A histidine at the end of a histidine-rich loop marked one edge of the site where a nanobody was modelled against a cupin domain-containing protein from Nocardioides. The effects described here come from predicted structures and their computed interfaces, and none was confirmed by experiment.

Target sequence: MEEPTYLPGLIGMLEPFEDKPRAQNVLVAQDAHVVLFEFAAGQTLHEHQAHHAVIVQCLAGHLRFEVGGAEHDLRPGDLIHLPPKLPHAVHALDDSTMTVTMLVAGER

Starting nanobody: QVQLVESGGGSVQAGGSLRLSCAASGNIFSLLEMGWFRQGPGKEREGVASIVGFSDSTYYTDSVKGRFTISQDNAKNTIYLQMNSLKPEDTAMYFCAGGKDYVEGSLKPEDFDYWGRGTQVTVSS

Backbone model:
Amino acid sequence: MEEPTYLPGLIGMLEPFEDKPRAQNVLVAQDAHVVLFEFAAGQTLHEHQAHHAVIVQCLAGHLRFEVGGAEHDLRPGDLIHLPPKLPHAVHALDDSTMTVTMLVAGER
Amino acid sequence: QVQLVESGGGSVQAGGSLRLSCAASGNIFSLLEMGWFRQGPGKEREGVASIVGFSDSTYYTDSVKGRFTISQDNAKNTIYLQMNSLKPEDTAMYFCAGGKDYVEGSLKPEDFDYWGRGTQVTVSS
């Protein structure tokens, strides 16, 4: 039986690199992993994809997602779901904090 | 606390092939990137190839592009380096590295947190 995990204070937990965003796994649970991203304004996470479906949430700032030939703005309170293997890129319009929850059921 | 153990090194003649393996154990889910580095005689440790665990995106130093392939098997918690068309200049101790930071395919040693002990590759002319 898995115990709950409590993780306070995500905004500002990481310091972005001078020339690129910084990201680390901050939560690893049976069915989900959470990666925390920190961006300084103007930084870009260049096009990539993930093995698993993901839920992306903006916790602070303003991010622009490029996916499927479209752009979506993410502000605090906004969420986007991406299916597996869908290429996407992220550009920070402001200093921003983003979580990516990877839905990893069955990957143990 | 991640342990990385390389294997597959050895001696080959120029033009030959080798496949290196790196098995990871411990808190392996903390790793977002893994890579291969090498250090030749009298040289600094240099990045060879890296792979992003969640996307399979791969990155290579110019001198190995088209000859080396990094890959991963997530079921075995193992990464590989397939080295084809080997040259004497590829002679080096090869190290597996793992990093907690996602840096979009780094080949810089300072971006990696965990290191294996290395496996020797020797290419004779």

Numbering runs sequentially along each chain, without an antibody scheme. At the start, the nanobody's CDR1 lay against the target strand around N25, CDR2 met that histidine, target H51, and CDR3 reached from target K20 and R22 across to L45 and H46. Each variant was built on the running best and compared with it, and all replacements were in the nanobody.

The first variant, F29R/Y102F, was favored by the calculation. In CDR1, R29 kept the backbone hydrogen bond to target N25 and the packing on V28, while trading target H33 for R108. In CDR3, F102 retained its backbone bond to target A23 and its contact with F37 and L45, and added packing on A23. The tyrosine hydroxyl seemed dispensable on this nonpolar patch. Neither replacement could be credited alone, and both were carried forward.

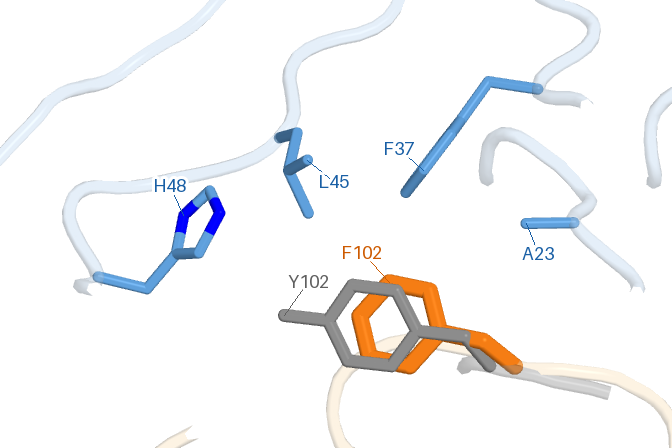
Y102F beside target A23, F37, L45 and H48, with the old side chain gray, the new one orange and target residues blue. Only one of the repeated predictions is pictured each time, with dashes for its possible hydrogen bonds; the text follows the consensus of the predictions, so the two can differ.

With L32M/D101I/F102N, computed binding went down sharply, and the model could not place the nanobody reliably. L32 had packed on target A23, Q24, N25 and V35, while D101 had formed a salt bridge with R22 and a hydrogen bond to Q24. Isoleucine can make neither bond, and asparagine is a poor substitute for a greasy ring, so several causes were possible.

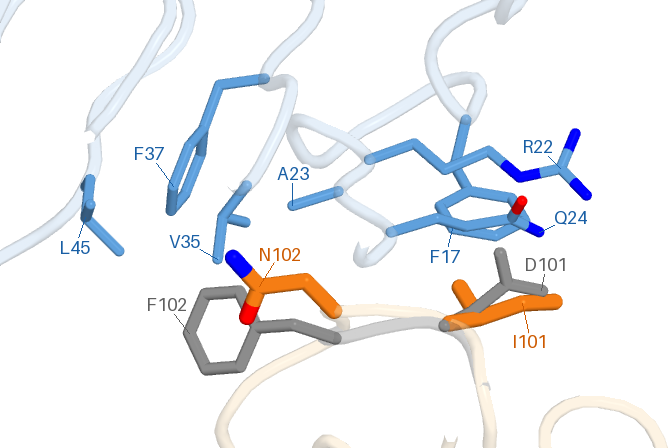
D101I and F102N laid onto the earlier pose, near target R22, Q24, F37 and L45.

S30W was predicted to boost binding. Serine had only grazed target N25, whereas W30 made a backbone hydrogen bond to it and lay along N25, V26, L27 and V28. The broad indole probably covered nonpolar surface that serine left bare. R29 lost its bond to target R108, but this variant became the running best.

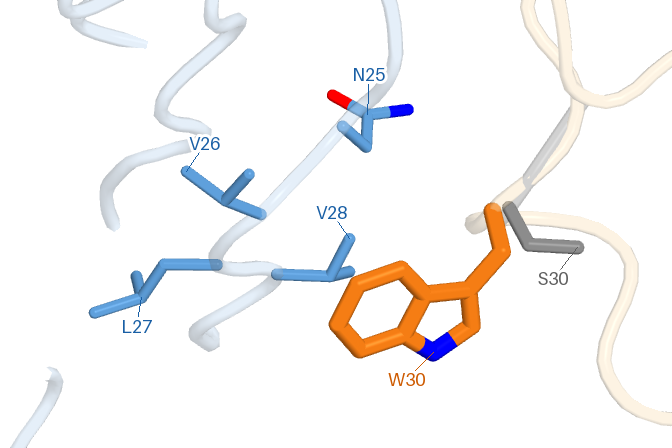
S30W with target N25, V26, L27 and V28.

W30T gave a poorer predicted binder. Threonine gave up the backbone bond and the packing along the strand, merely brushing target N25 as serine had. A small side chain apparently could not span this stretch.

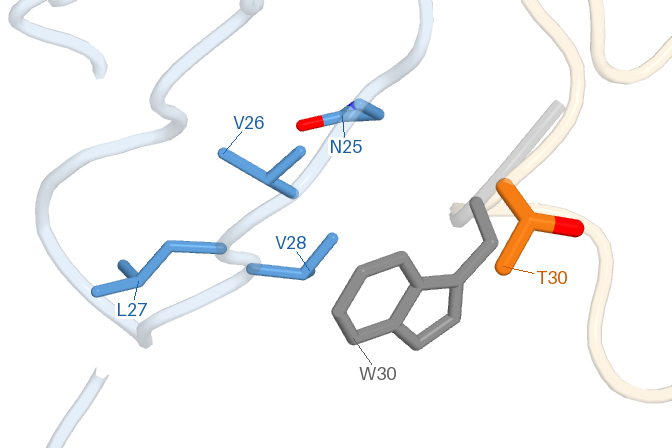
W30T next to target N25 through V28.

The calculation strongly disfavored W30R/F54H. R30 hydrogen-bonded to the backbone of target N25 but lacked tryptophan's packing. In CDR2, H54 preserved the backbone bond to target H51 and the contact with M102, and added A50. The contacts pointed toward position 30, although a more polar ring at 54 may also have been costly.

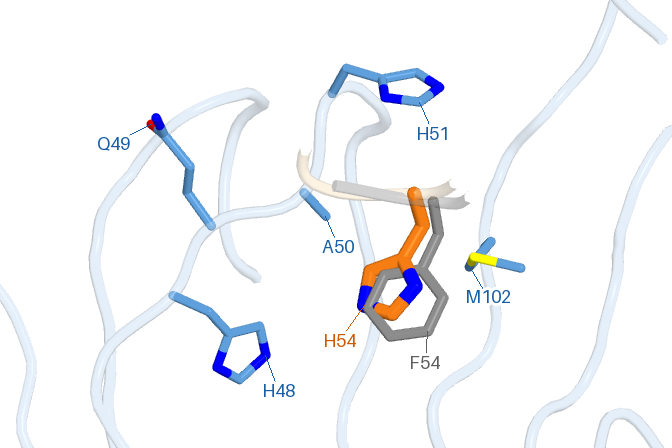
F54H among target H48, A50, H51 and M102.

L32P/D56E/S57T was predicted to diminish binding greatly. P32 lost leucine's packing on the target, and proline may also have distorted CDR1. The longer E56 still touched target H51 but no longer hydrogen-bonded to it, and T57 made no lasting contact. Farther away, nanobody F102 came off target F37 and L45.

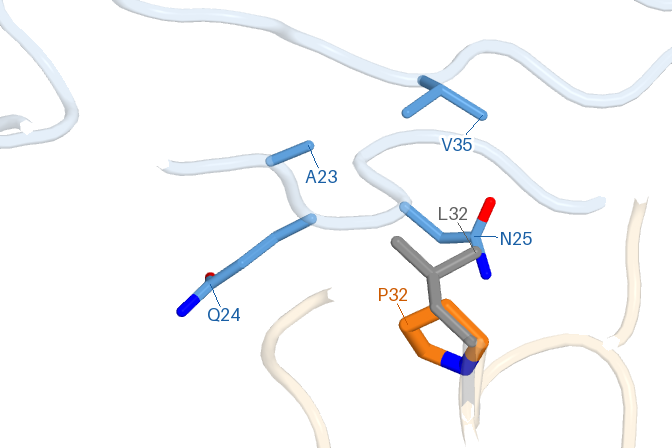
L32P with target A23, Q24, N25 and V35.

R29Y/W30F/D101Q was a much poorer predicted binder. Y29 kept the backbone bond to target N25 and packed on V28, H33 and R108. F30, however, lost its own backbone bond and reached only target N25 and V28. Neutral Q101 hydrogen-bonded to target R22 but gave up the salt bridge and the bond to Q24. The smaller ring and the missing charge were the likelier causes.

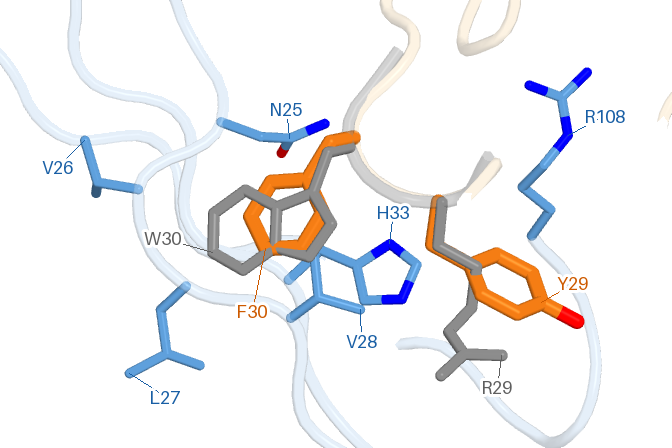
R29Y and W30F near target N25, V28, H33 and R108.

For L32H/D56I, computed binding fell steeply. H32 scarcely met the target, suggesting that a polar ring fitted leucine's place badly, and I56 rested on target H51 with no means of side-chain hydrogen bonding. Nanobody E104 also lost its bonds to target K20 and H46. Extra packing by nanobody F54 did not make up the difference.

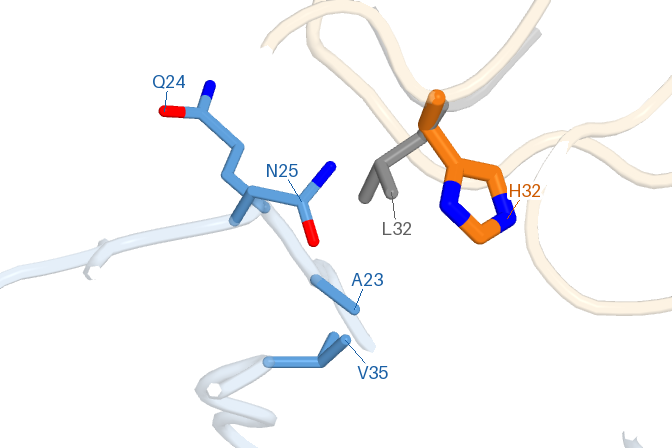
L32H beside target A23, Q24, N25 and V35.

S55V/S57R/F102H was heavily disfavored by the calculation. V55 gained packing on target H48 and Q49, while R57 stayed at the margin. H102 left target A23, F37 and L45, backbone bond included, and turned to F17 and K20. That move suggested that the nonpolar patch needed more than a ring shape.

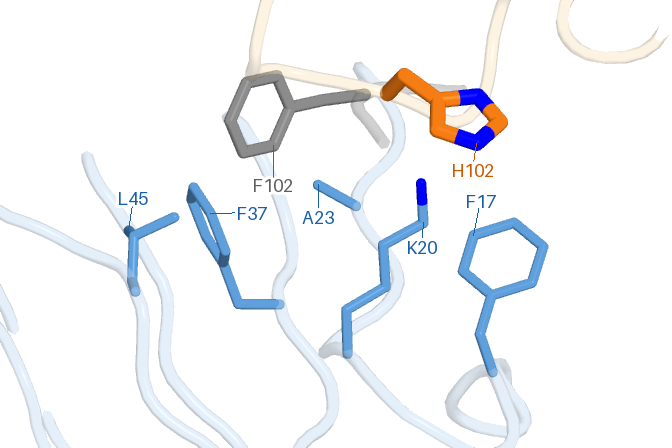
F102H with target F17, K20, A23, F37 and L45.

D101L/F102H sent computed binding far down, and no dependable pose emerged. The pair removed the charge facing target R22 and put a polar ring where phenylalanine had met F37 and L45. Their separate costs could not be told apart.

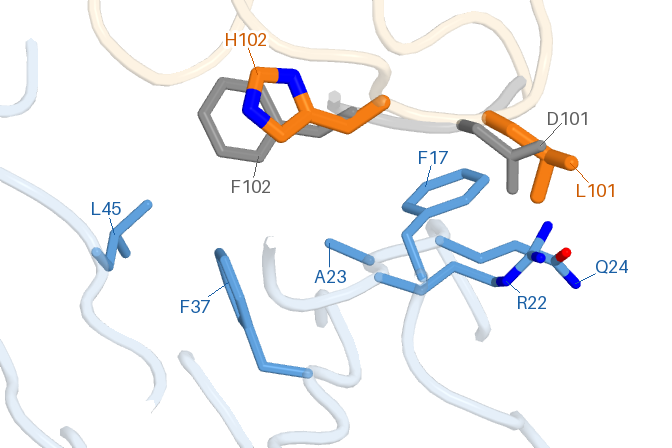
D101L and F102H near target R22, Q24, F37 and L45.

R29D/G99S/V103I made a far poorer predicted binder. D29 lost the backbone bond to target N25 and the packing on V28, perhaps being too short and polar to lie there. In CDR3, I103 gave up valine's contact with target F17, while position 99 had no steady contact before or after.

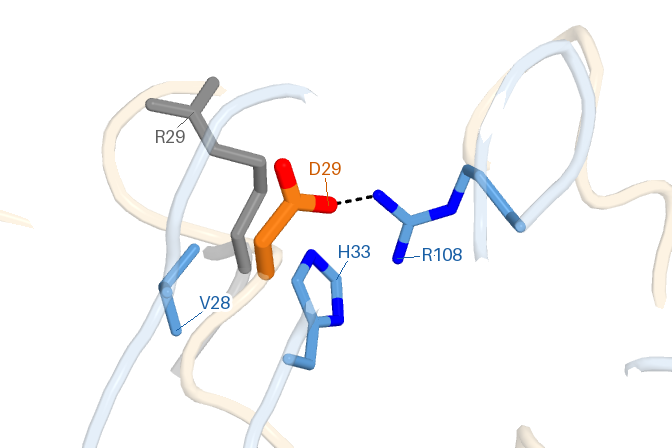
R29D with target V28, H33 and R108.

R29T was predicted to diminish binding severely, leaving the nanobody's placement uncertain. Phenylalanine, arginine and tyrosine had all reached target V28 while their backbone bonded to N25. This single replacement suggested that position 29 needed a long or bulky side chain to support that arrangement.

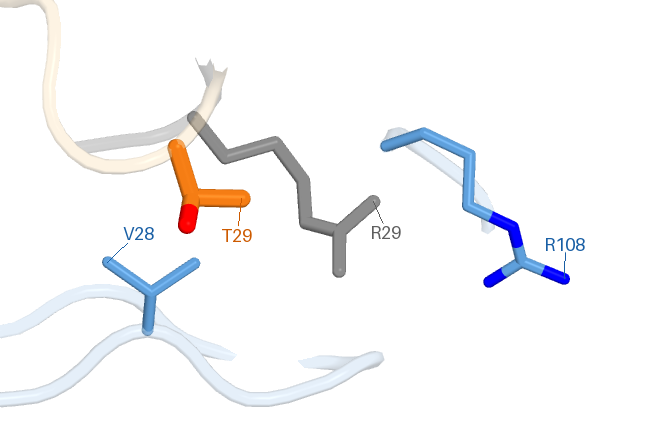
R29T laid onto the earlier pose, near target V28 and R108.

With G53T in CDR2, computed binding went up. Threonine, like glycine, only skimmed target H51, so its own contacts did not explain the gain. Elsewhere, nanobody F54 picked up target A50, K100 picked up Q24 and F102 picked up H48, while some packing on A23 and N25 was lost. Threonine may have restrained the loop, and it joined the running best.

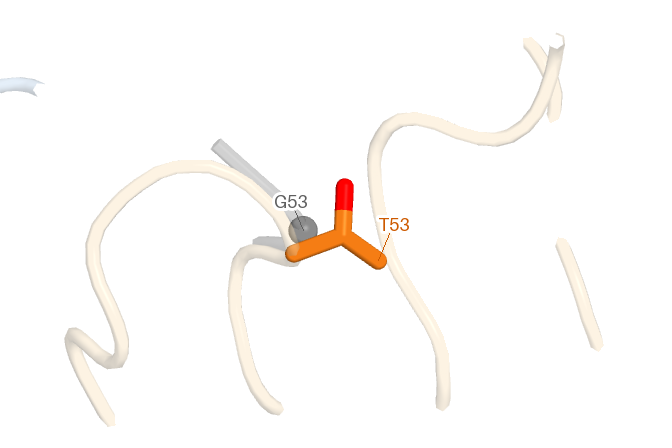
G53T, with no target residue close enough to be drawn.

R29S/V103I was strongly disfavored. S29 lost hold of target N25, V28 and R108, in line with the other short residues tried there. I103 again made no steady contact, where valine had packed on target K20. Because V103I never appeared alone, its share remained unknown.

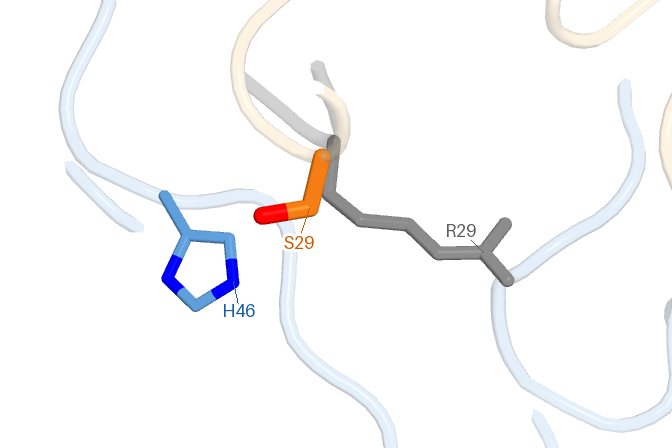
R29S, with the old binder laid onto the new pose and target H46 drawn.

E33M/F54W/S106N yielded a better predicted binder. W54 kept the contacts with target A50, H51 and M102, extended its packing to H48, and added a further backbone hydrogen bond to H51. Neither M33 in CDR1 nor N106 in CDR3 engaged the target steadily. The larger ring was the most visible explanation, though it was not isolated, and all three replacements entered the running best.

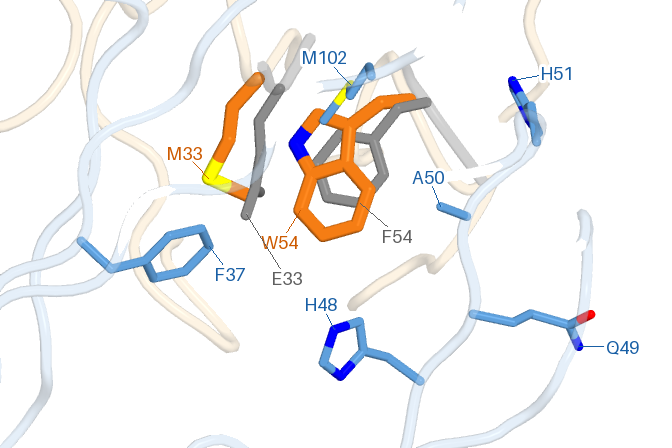
F54W and E33M, with target F37, H48, A50, H51 and M102.

T53N/S55D/F102L was predicted to diminish binding. N53 and D55 stayed on the fringe of the interface. L102 kept the backbone bond to target A23 but lost the packing on A23, F37 and L45, suggesting that leucine lacked the ring's reach. Nanobody W54 also shifted from target H48 and A50 toward F37 and V100.

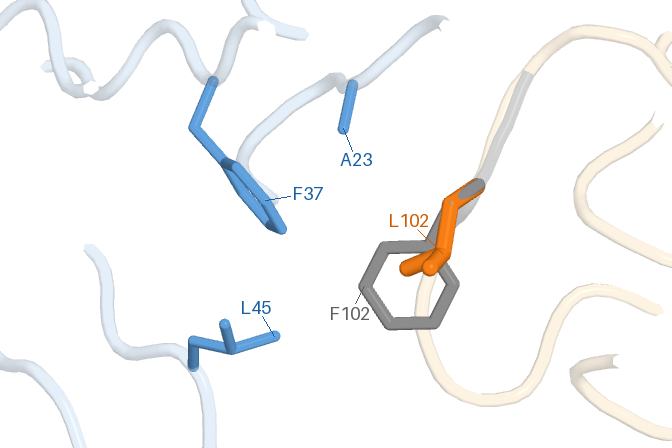
F102L beside target A23, F37 and L45.

E104S lowered computed binding by a wide margin. In CDR3, glutamate had hydrogen-bonded to both the side chain and backbone of target H46, and through its own backbone to K20. Serine kept none of this, probably because it was too short and lacked the carboxylate. Nanobody K108 also came close to the like-charged target K20.

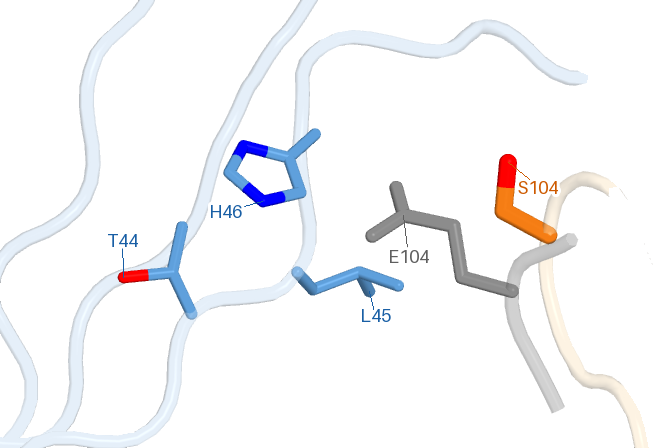
E104S near target T44, L45 and H46.

D101L/F102S was a much poorer predicted binder, for which the model settled on no reliable pose. Leucine could not pair with target R22, and serine offered little surface to F37 and L45. As with the earlier replacements of both positions together, the loss could not be assigned to either one.

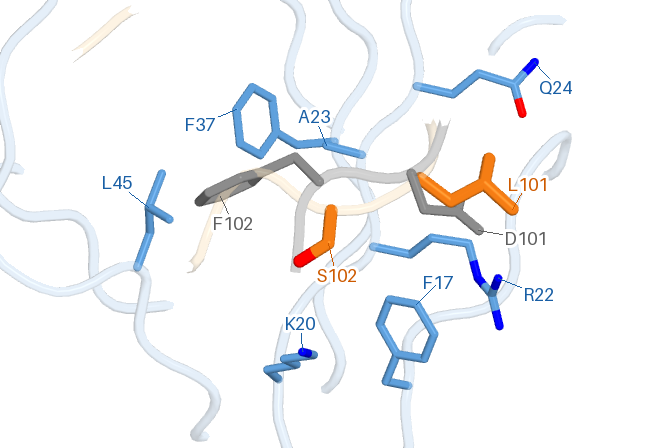
D101L and F102S with target R22, A23, Q24, F37 and L45.

The best design overall carried F29R/S30W/E33M/G53T/F54W/Y102F/S106N. It was a far better predicted binder than the starting nanobody, with a confidently modelled interface.

Final nanobody: QVQLVESGGGSVQAGGSLRLSCAASGNIRWLLMMGWFRQGPGKEREGVASIVTWSDSTYYTDSVKGRFTISQDNAKNTIYLQMNSLKPEDTAMYFCAGGKDFVEGNLKPEDFDYWGRGTQVTVSS

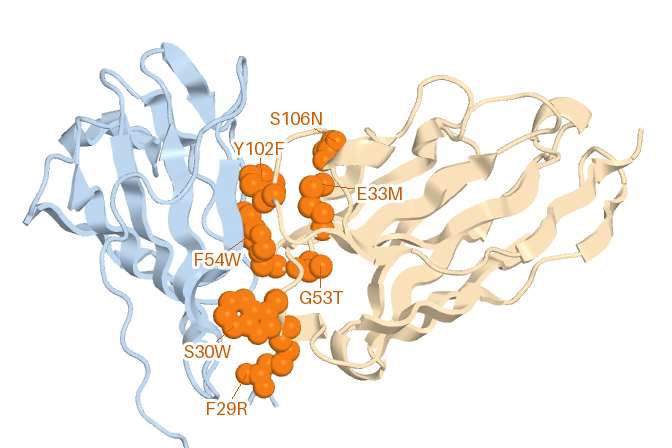
The final complex, with the target pale blue, the nanobody pale orange and side chains that differ from the start as orange spheres.

For this target, the predictions favored large side chains beside backbone hydrogen bonds. In CDR1, that meant a long residue such as arginine at 29 and tryptophan at 30 along target N25 to V28, with leucine at 32 against Q24 and V35. In CDR2, they favored threonine at 53, a large aromatic at 54 against target H48, A50 and M102, and aspartate at 56 bonded to H51. In CDR3, they favored D101 paired with target R22, phenylalanine at 102 on F37 and L45, valine at 103 near F17 and K20, and E104 bonded to H46.

The clearest things to avoid, each shown by a single replacement, were short side chains at nanobody positions 29, 30 and 104. Variants with several replacements also argued, less directly, against proline or histidine at 32, loss of the acid at 101, and small or polar residues at 102.